Mutating a nanobody against a Chromobacterium DUF1902 protein

A leucine at the end of a helix, ringed by nanobody side chains in the starting complex, was the most distinctive residue of this site on the DUF1902 domain-containing protein from Chromobacterium. Charged residues lined the same helix, and a loop and strand lay alongside. All structures and binding changes here came from a computational model judging predicted interfaces, and none was measured.

Target sequence: MKPFSVHAVRDAEAGVWVASSKDVRGLVAEASTREELVAKLKVRIPELLELNDQPLPEGEIRFRLKWEEVSTEVICD

Starting nanobody: QVQLVESGGGLVQAGGSLRLSCTASGRTSGISIMAWFRQAPGKEREFLATVDWDGGTTYYMDSVKGRFTISRDKGKNTVYLQMDSLKPEDTAVYYCTAMAWDGTLRKYWGQGTQVTVSS

The two are predicted to dock like this:
């Protein structure tokens, strides 16, 4: 079974990582650190699979995280 | 061990607004997310929106994005669904759900509240 694809974007003003996914319907998760977000996703993904009446995998639930952070550069001319 | 009670449904004209409420009671400390679904006559139950109970982050299906707003008040153990710009096709029974951990993952449903949008 393919891993669920999860995208985590840094919201620097709020001080959190915010997760989204096209593979996990209804995904909502936020955390201040990467480690906390991973821990939350381990809980949240099964919750959403059950919410939407999808069978939970008998073994491990696998997901792939892509981390994105935007930096702002000052351009002087 | 979690009871969910919806309120706020009723009859409304197209273009109007309603606010649904869903209050959780019982062993609510394990609630992790809350969500809204709806089921129109002759159709399958449709997922609408979720809210992260602790952080408040929200997700919406495209069918309701921009018209519906999910929110929660942790102090009142209540989730809301503000429905604006209502259309006749929004006519359905609206259900509140909660996912909670009590040694194992559990799903709870409310009894549903009827929303009827007249043209």
């Amino acid at each position: 079974m393919k891993p669920f694809s999860v995208h985590a974007v840094r919201d620097a003003e709020a001080g959190v990582w915010v997760a989204s996914s096209k593979d996990v319907r209804g995904l909502v998760a936020e955390a201040s650190t990467r480690e906390e977000l991973v821990a939350k996703l381990k809980v949240r993904i099964p919750e959403l699979l059950e919410l939407n009446d999808q069978p939970l995998p008998e073994g491990e639930i696998r997901f792939r995280l892509k981390w994105e952070e935007v930096s702002t550069e000052v351009i002087c001319d | 061990q979690v009871q969910l009670v919806e309120s706020g449904g009723g009859l409304v004209q197209a273009g109007g607004s309603l606010r649904l409420s869903c209050t959780a009671s019982g062993r609510t400390s394990g609630i992790s997310i809350m969500a809204w679904f709806r089921q129109a006559p002759g159709k399958e139950r449709e997922f609408l929106a979720t809210v992260d109970w602790d952080g408040g982050t929200t997700y919406y299906m495209d069918s309701v994005k921009g018209r519906f707003t999910i929110s929660r008040d942790k102090g009142k153990n209540t989730v809301y669904l503000q429905m604006d710009s209502l259309k006749p096709e929004d006519t359905a029974v609206y259900y509140c759900t909660a996912m909670a951990w009590d040694g194992t993952l559990r799903k709870y449903w409310g009894q549903g509240t009827q929303v009827t949008v007249s043209s």

Numbering ran sequentially along each chain, without an antibody scheme. All mutations were in the nanobody. Each design was built on, and compared with, the current lead, initially the starting sequence.

M99V was flagged as probably indistinguishable from the current lead in predicted binding. In CDR3, methionine had lain against the target's E47, E50 and L51. The shorter valine kept E47 and L51, so reaching E50 from here appeared dispensable. The mutation was not kept.

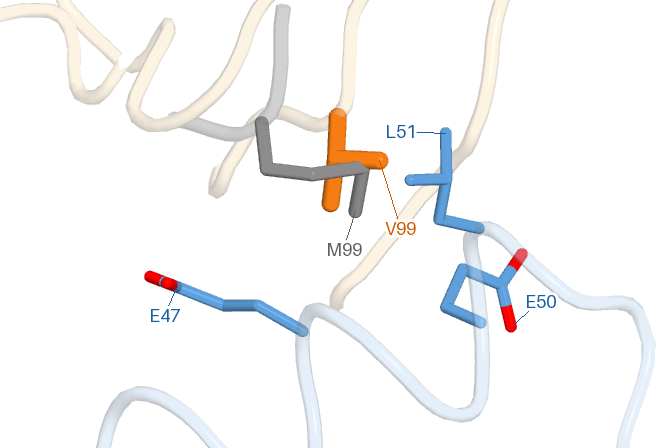
M99V beside target E47, E50 and L51, with the old side chain gray, the new one orange and target residues blue. The close-ups each come from a single predicted structure, whose polar contacts are dashed; only those that persist from model to model count as bonds in the text.

S32I+I33N+K107L seemed, in the model, to hurt binding badly. In CDR1, S32 had hydrogen-bonded to the target's R44 and E47, and I33 had rested against R44 and L48. K107 in CDR3 had formed a salt bridge with target D53. Each replacement swapped polar for nonpolar character or the reverse. No reliable complex emerged, and the blame could not be divided.

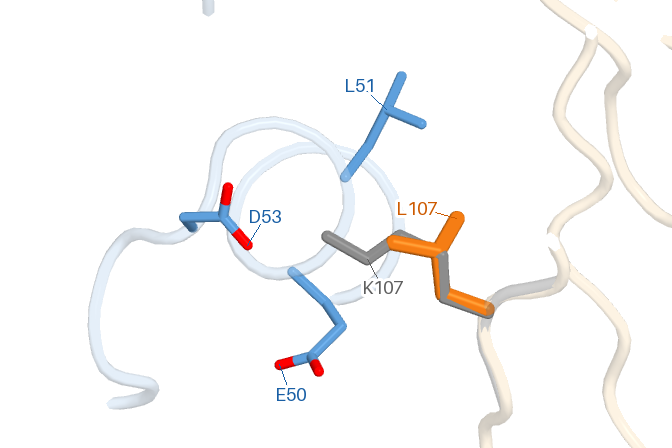
K107L near target E50, L51 and D53, with the variant laid onto the earlier design's pose.

Applied to this binder, T57Y was predicted to be neutral. The CDR2 threonine had touched the target's V28 and hydrogen-bonded to E30, whereas tyrosine simply leaned on E30. The ring's broad surface may have made up for the lost bond. The lead stayed unchanged.

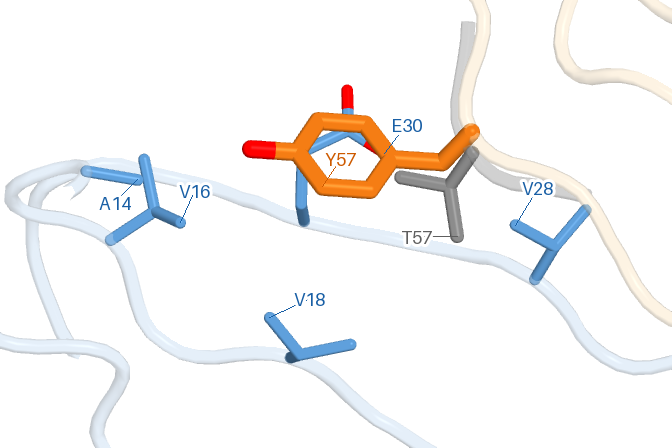
T57Y with target V18, V28 and E30.

K107Y was flagged as probably far looser than the current lead, with no dependable modelled pose. Besides pairing with the target's D53, lysine had lain against L51 and donated hydrogen bonds to the backbone of E50 and L51. Exposed carbonyls at a helix end favor a positive group, which tyrosine lacks, and this likely explained the loss.

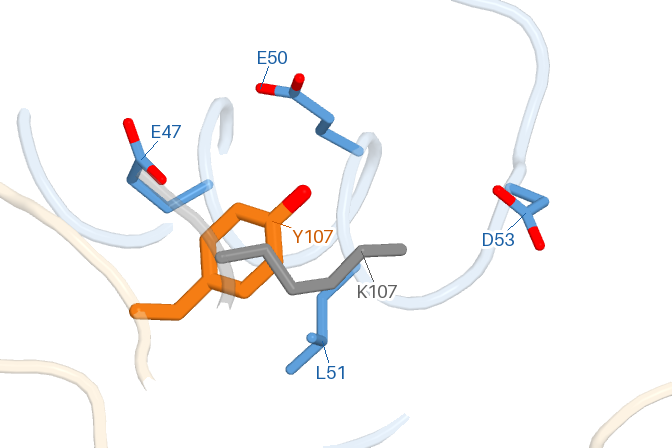
K107Y near target E47, E50, L51 and D53.

T97M appeared to hurt predicted binding severely. Threonine at the base of CDR3 had only grazed the target's L51, and methionine made full contact. However, nanobody I33 lost target L48, A35 lost L51, and T50 lost its hydrogen bond to G26. The longer side chain may have crowded an already filled space.

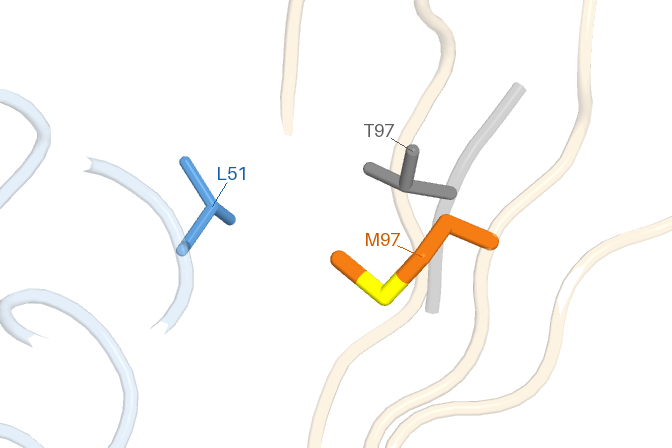
T97M next to target L51.

S32N+W101V+L105A was predicted to be detrimental to binding. Asparagine kept a hydrogen bond to the target's E47 but only rested against R44. In CDR3, W101 had covered target V43 and hydrogen-bonded to E47, while L105 had covered P46, E47 and E50. Their small replacements scarcely reached E47. Uncovering the helix was a plausible cost, though no mutation was tested alone.

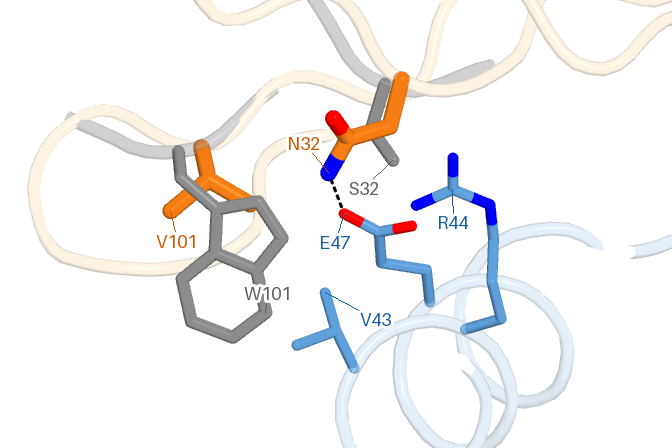
S32N and W101V with target V43, R44 and E47.

I33A was flagged as likely to bind much more loosely, and the model could not place it with confidence. Isoleucine had fitted against the target's L48 and R44, whose long side chain offers a nonpolar stem. A lone methyl group presumably left that space unfilled.

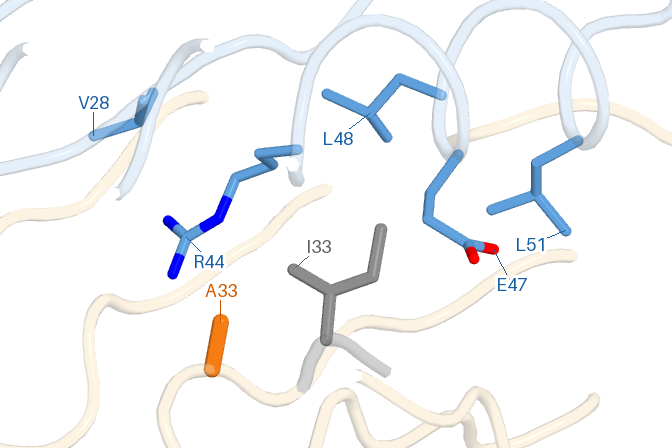
I33A among target V28, R44, E47, L48 and L51.

T50D seemed to damage modelled binding heavily and gave no trustworthy pose. The CDR2 threonine had hydrogen-bonded to the backbone of the target's G26. Aspartate normally cannot donate such a bond, and its charge would probably be costly to bury near target V28, L48 and L51.

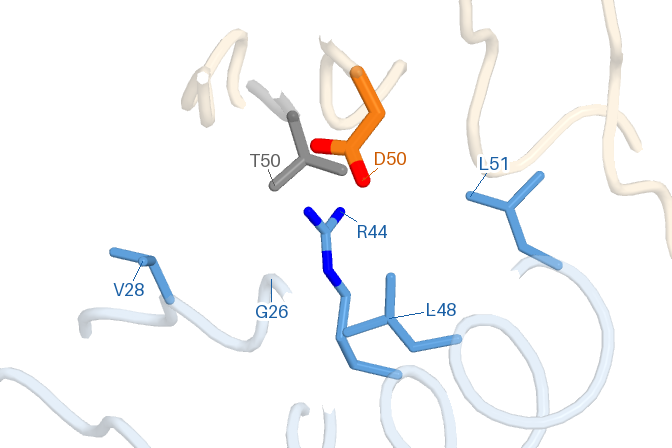
T50D near target G26, V28, R44, L48 and L51.

Applied to this binder, D52I was expected to be neutral and was not carried forward. The CDR2 aspartate had formed salt bridges with the target's K40 and R44, while isoleucine merely lay against R44. Those charge pairs apparently brought little net benefit, perhaps because they barely repaid the cost of stripping water from the acid.

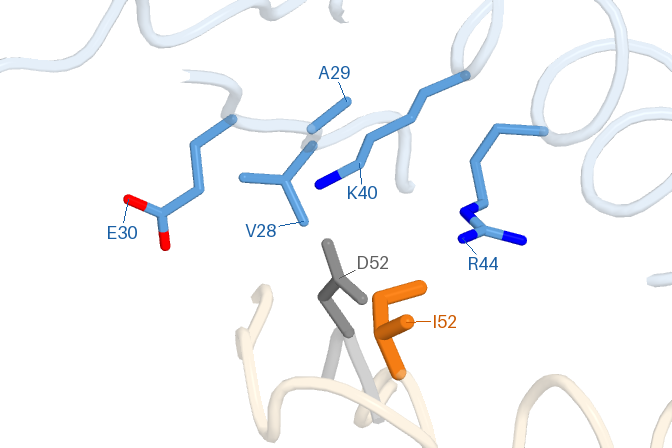
D52I with target V28, E30, K40 and R44.

G55S+A100N+K107L was flagged as probably much looser, with no credible predicted complex. G55 in CDR2 had only brushed the target's E30, and A100 in CDR3 had made no lasting contact. Losing the lysine that paired with target D53 was the likeliest cause, given K107Y, although the other mutations could have disturbed their loops.

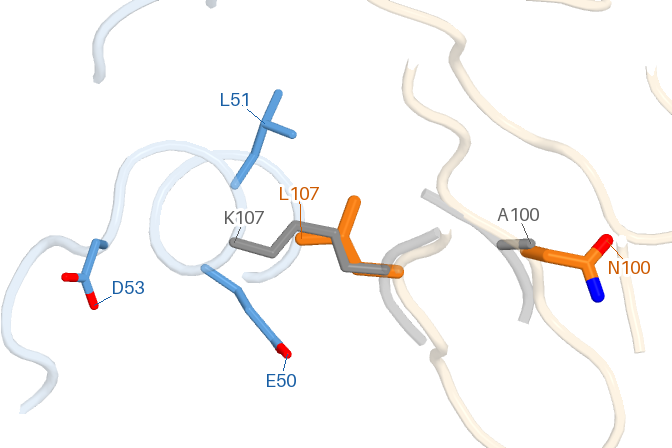
K107L and A100N with target E50, L51 and D53.

Y59I seemed to help binding in the model and became the current lead. The CDR2 tyrosine had lain on the target's G26, and isoleucine reached both G26 and V28. Nanobody T50 also gained V28, and framework F47 gained target L48 and N52, although A35 lost L51. In this background, the smaller side chain may have let its neighbors settle closer.

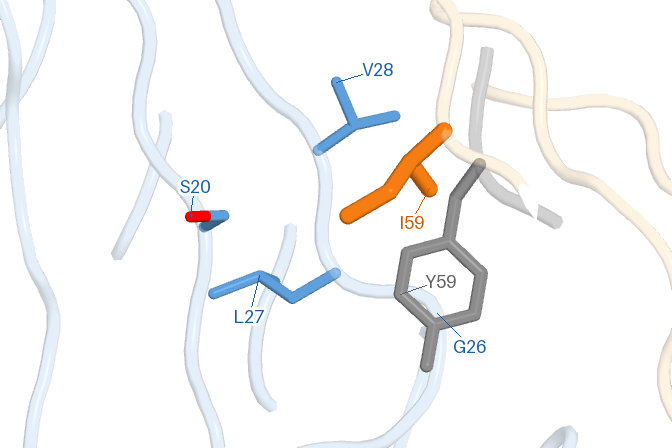
Y59I beside target G26, L27 and V28.

I59Y+L105E+K107R was predicted to be strongly detrimental. The restored tyrosine still touched the target's G26 and V28, and arginine preserved the D53 salt bridge and backbone bonding at the helix end. Glutamate at 105 lost target P46 and E50 and put a negative charge beside E47. That repulsion was the clearest suspect, though it was not isolated.

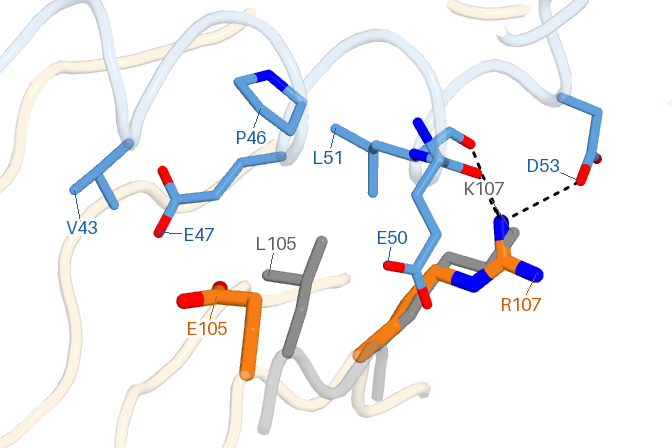
K107R and L105E with target P46, E47, E50, L51 and D53.

G55L+G56S+T57A was flagged as probably far looser in predicted binding. In the current lead, T57 had touched the target's V18, V28 and E30, bonding to E30 through both backbone and side chain. Alanine kept only a simple contact with E30, and the other new residues added almost nothing. Replacing both glycines may also have strained the CDR2 turn.

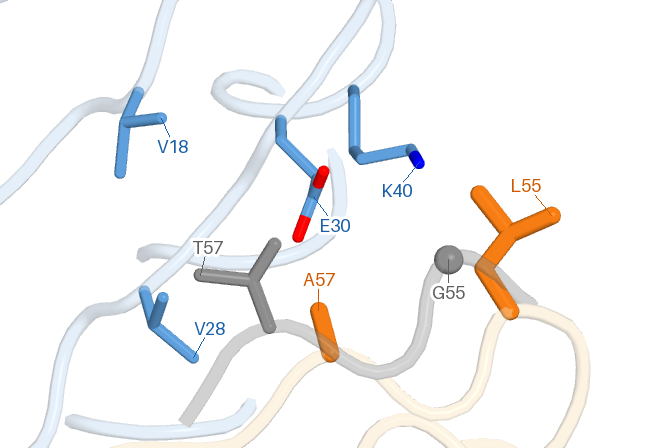
T57A and G55L with target V18, V28, E30 and K40.

D52S appeared to improve modelled binding and became the current lead, alongside Y59I. Serine gave up the aspartate's salt bridges and hydrogen-bonded to the target's E30 and R44. Nanobody D54 took over the pairing with K40 and R44, despite coming close to E30. A small hydroxyl, able to donate and accept hydrogen bonds, probably suited these mixed charges better than an acid or isoleucine.

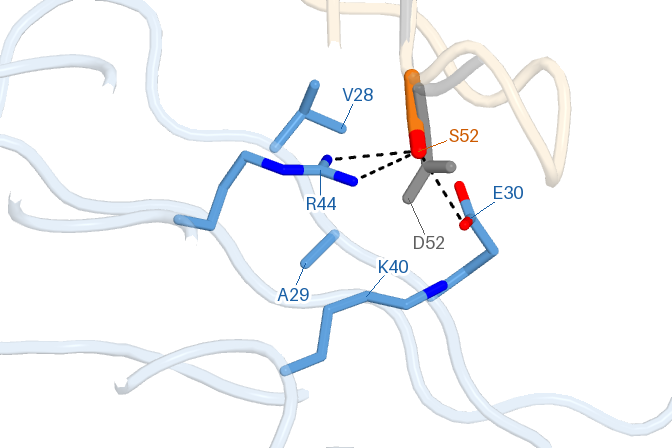
D52S with target V28, E30, K40 and R44.

Applied to this binder, S32D+I33S+I59Y was predicted to be highly detrimental. Aspartate traded hydrogen bonds to the target's R44 and E47 for salt bridges to K40 and R44. Serine at 33 hardly reached the target, and tyrosine touched R25 and G26 but not V28. The pose shifted, bringing nanobody E44 near the like-charged target D53. Lost bulk at 33 was a plausible contributor, as with I33A.

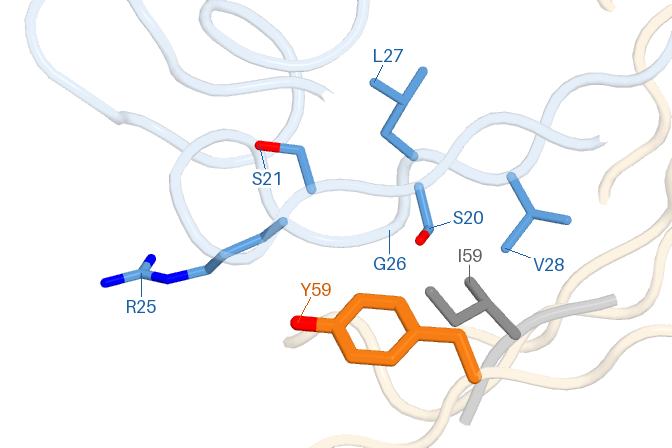
I59Y beside target R25, G26 and V28.

S32G+T57S+I59Y was flagged as probably tighter in the prediction and became the current lead, retaining D52S. Glycine lost the bond to the target's E47 but held R44 through its backbone. Serine at 57 kept the hydrogen bonds to E30 while releasing V18 and V28, and tyrosine touched only G26. Nanobody I33 regained target L48, A35 regained L51, and S52 reached V28. Smaller residues at 32 and 57 may have improved the seating, but no single mutation could be credited.

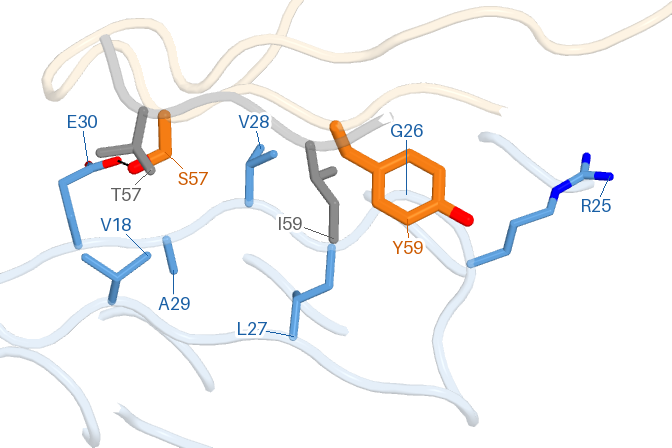
T57S and I59Y with target V18, G26, V28 and E30.

S57A seemed to hurt computed binding sharply. Removing the hydroxyl cost both the side-chain and backbone hydrogen bonds to the target's E30, leaving only contact with V28. Nanobody G32 and T50 also lost their bonds to target R44 and G26. Serine probably anchored CDR2, and alanine, unlike the tyrosine tolerated earlier, had little surface to offer instead.

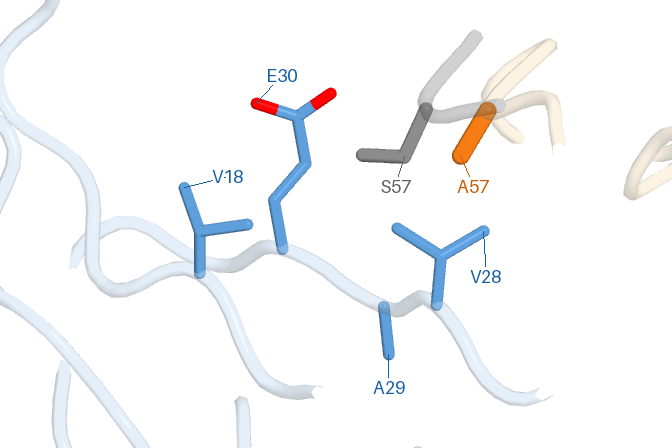
S57A with target V18, V28, A29 and E30.

G32E+S52D+L105K was predicted to be very harmful to binding. Both new acids formed salt bridges with the target's R44, but D52 also sat close to the negative E30, to which serine had hydrogen-bonded. Lysine at 105 touched target E47 and lost P46 and E50. The added charge pairs apparently could not offset repulsion and lost helix coverage, though the individual effects were unresolved.

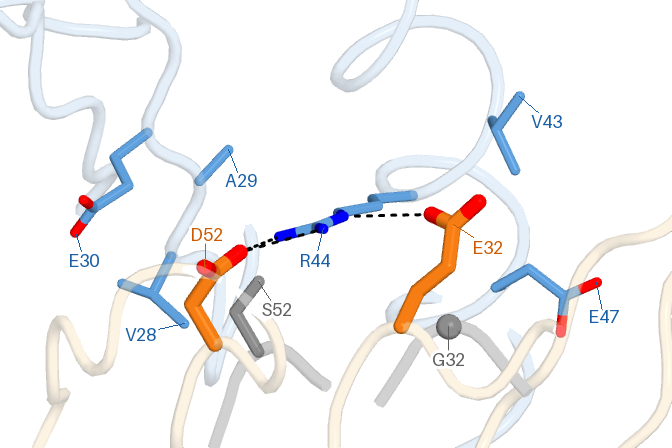
S52D and G32E with target V28, E30, R44 and E47.

The best design overall came from S32G+T57S+I59Y. It differed from the start by S32G+D52S+T57S, since position 59 had returned to tyrosine. It had a confidently modelled interface and was predicted to bind far better than the starting nanobody.

Final sequence: QVQLVESGGGLVQAGGSLRLSCTASGRTSGIGIMAWFRQAPGKEREFLATVSWDGGSTYYMDSVKGRFTISRDKGKNTVYLQMDSLKPEDTAVYYCTAMAWDGTLRKYWGQGTQVTVSS

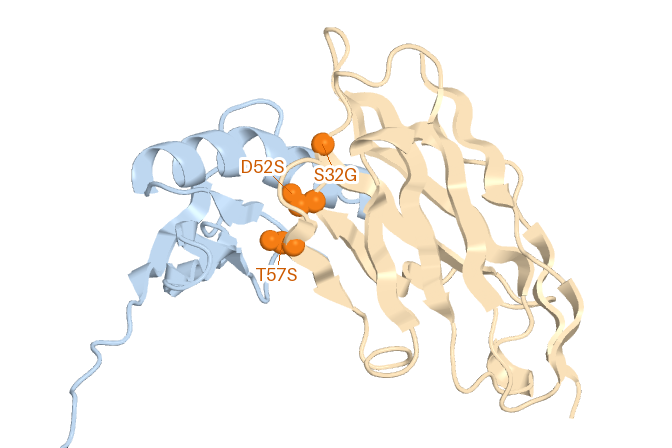
The final complex, with the target pale blue, the nanobody pale orange and side chains that differ from the start as orange spheres.

Along the target's helix, the predictions favored a close nonpolar fit. Nanobody I33 covered target R44 and L48, while A35, F37, F47 and M99 surrounded L51, with valine tolerated at 99. W101 and L105 covered the stretch from target V43 to E50, and every design that shrank or charged them fared worse, always alongside other mutations. At the helix end, the model favored a positive residue at 107, facing target D53 and the free carbonyls.

Along the target's loop and strand, the predictions favored small hydroxyl side chains: nanobody T50 for the G26 backbone, S52 between E30 and R44, and S57 for E30. D54 supplied the charge for target K40 and R44. Position 32 worked as glycine or serine, and 59 as tyrosine or isoleucine, depending on the background. The changes to avoid, on these predictions, were a small residue at 33, an acid at 50, alanine at 57, added bulk at 97 and loss of the charge at 107. New salt bridges to target R44 never rescued a design that also gave up nonpolar contact with the helix.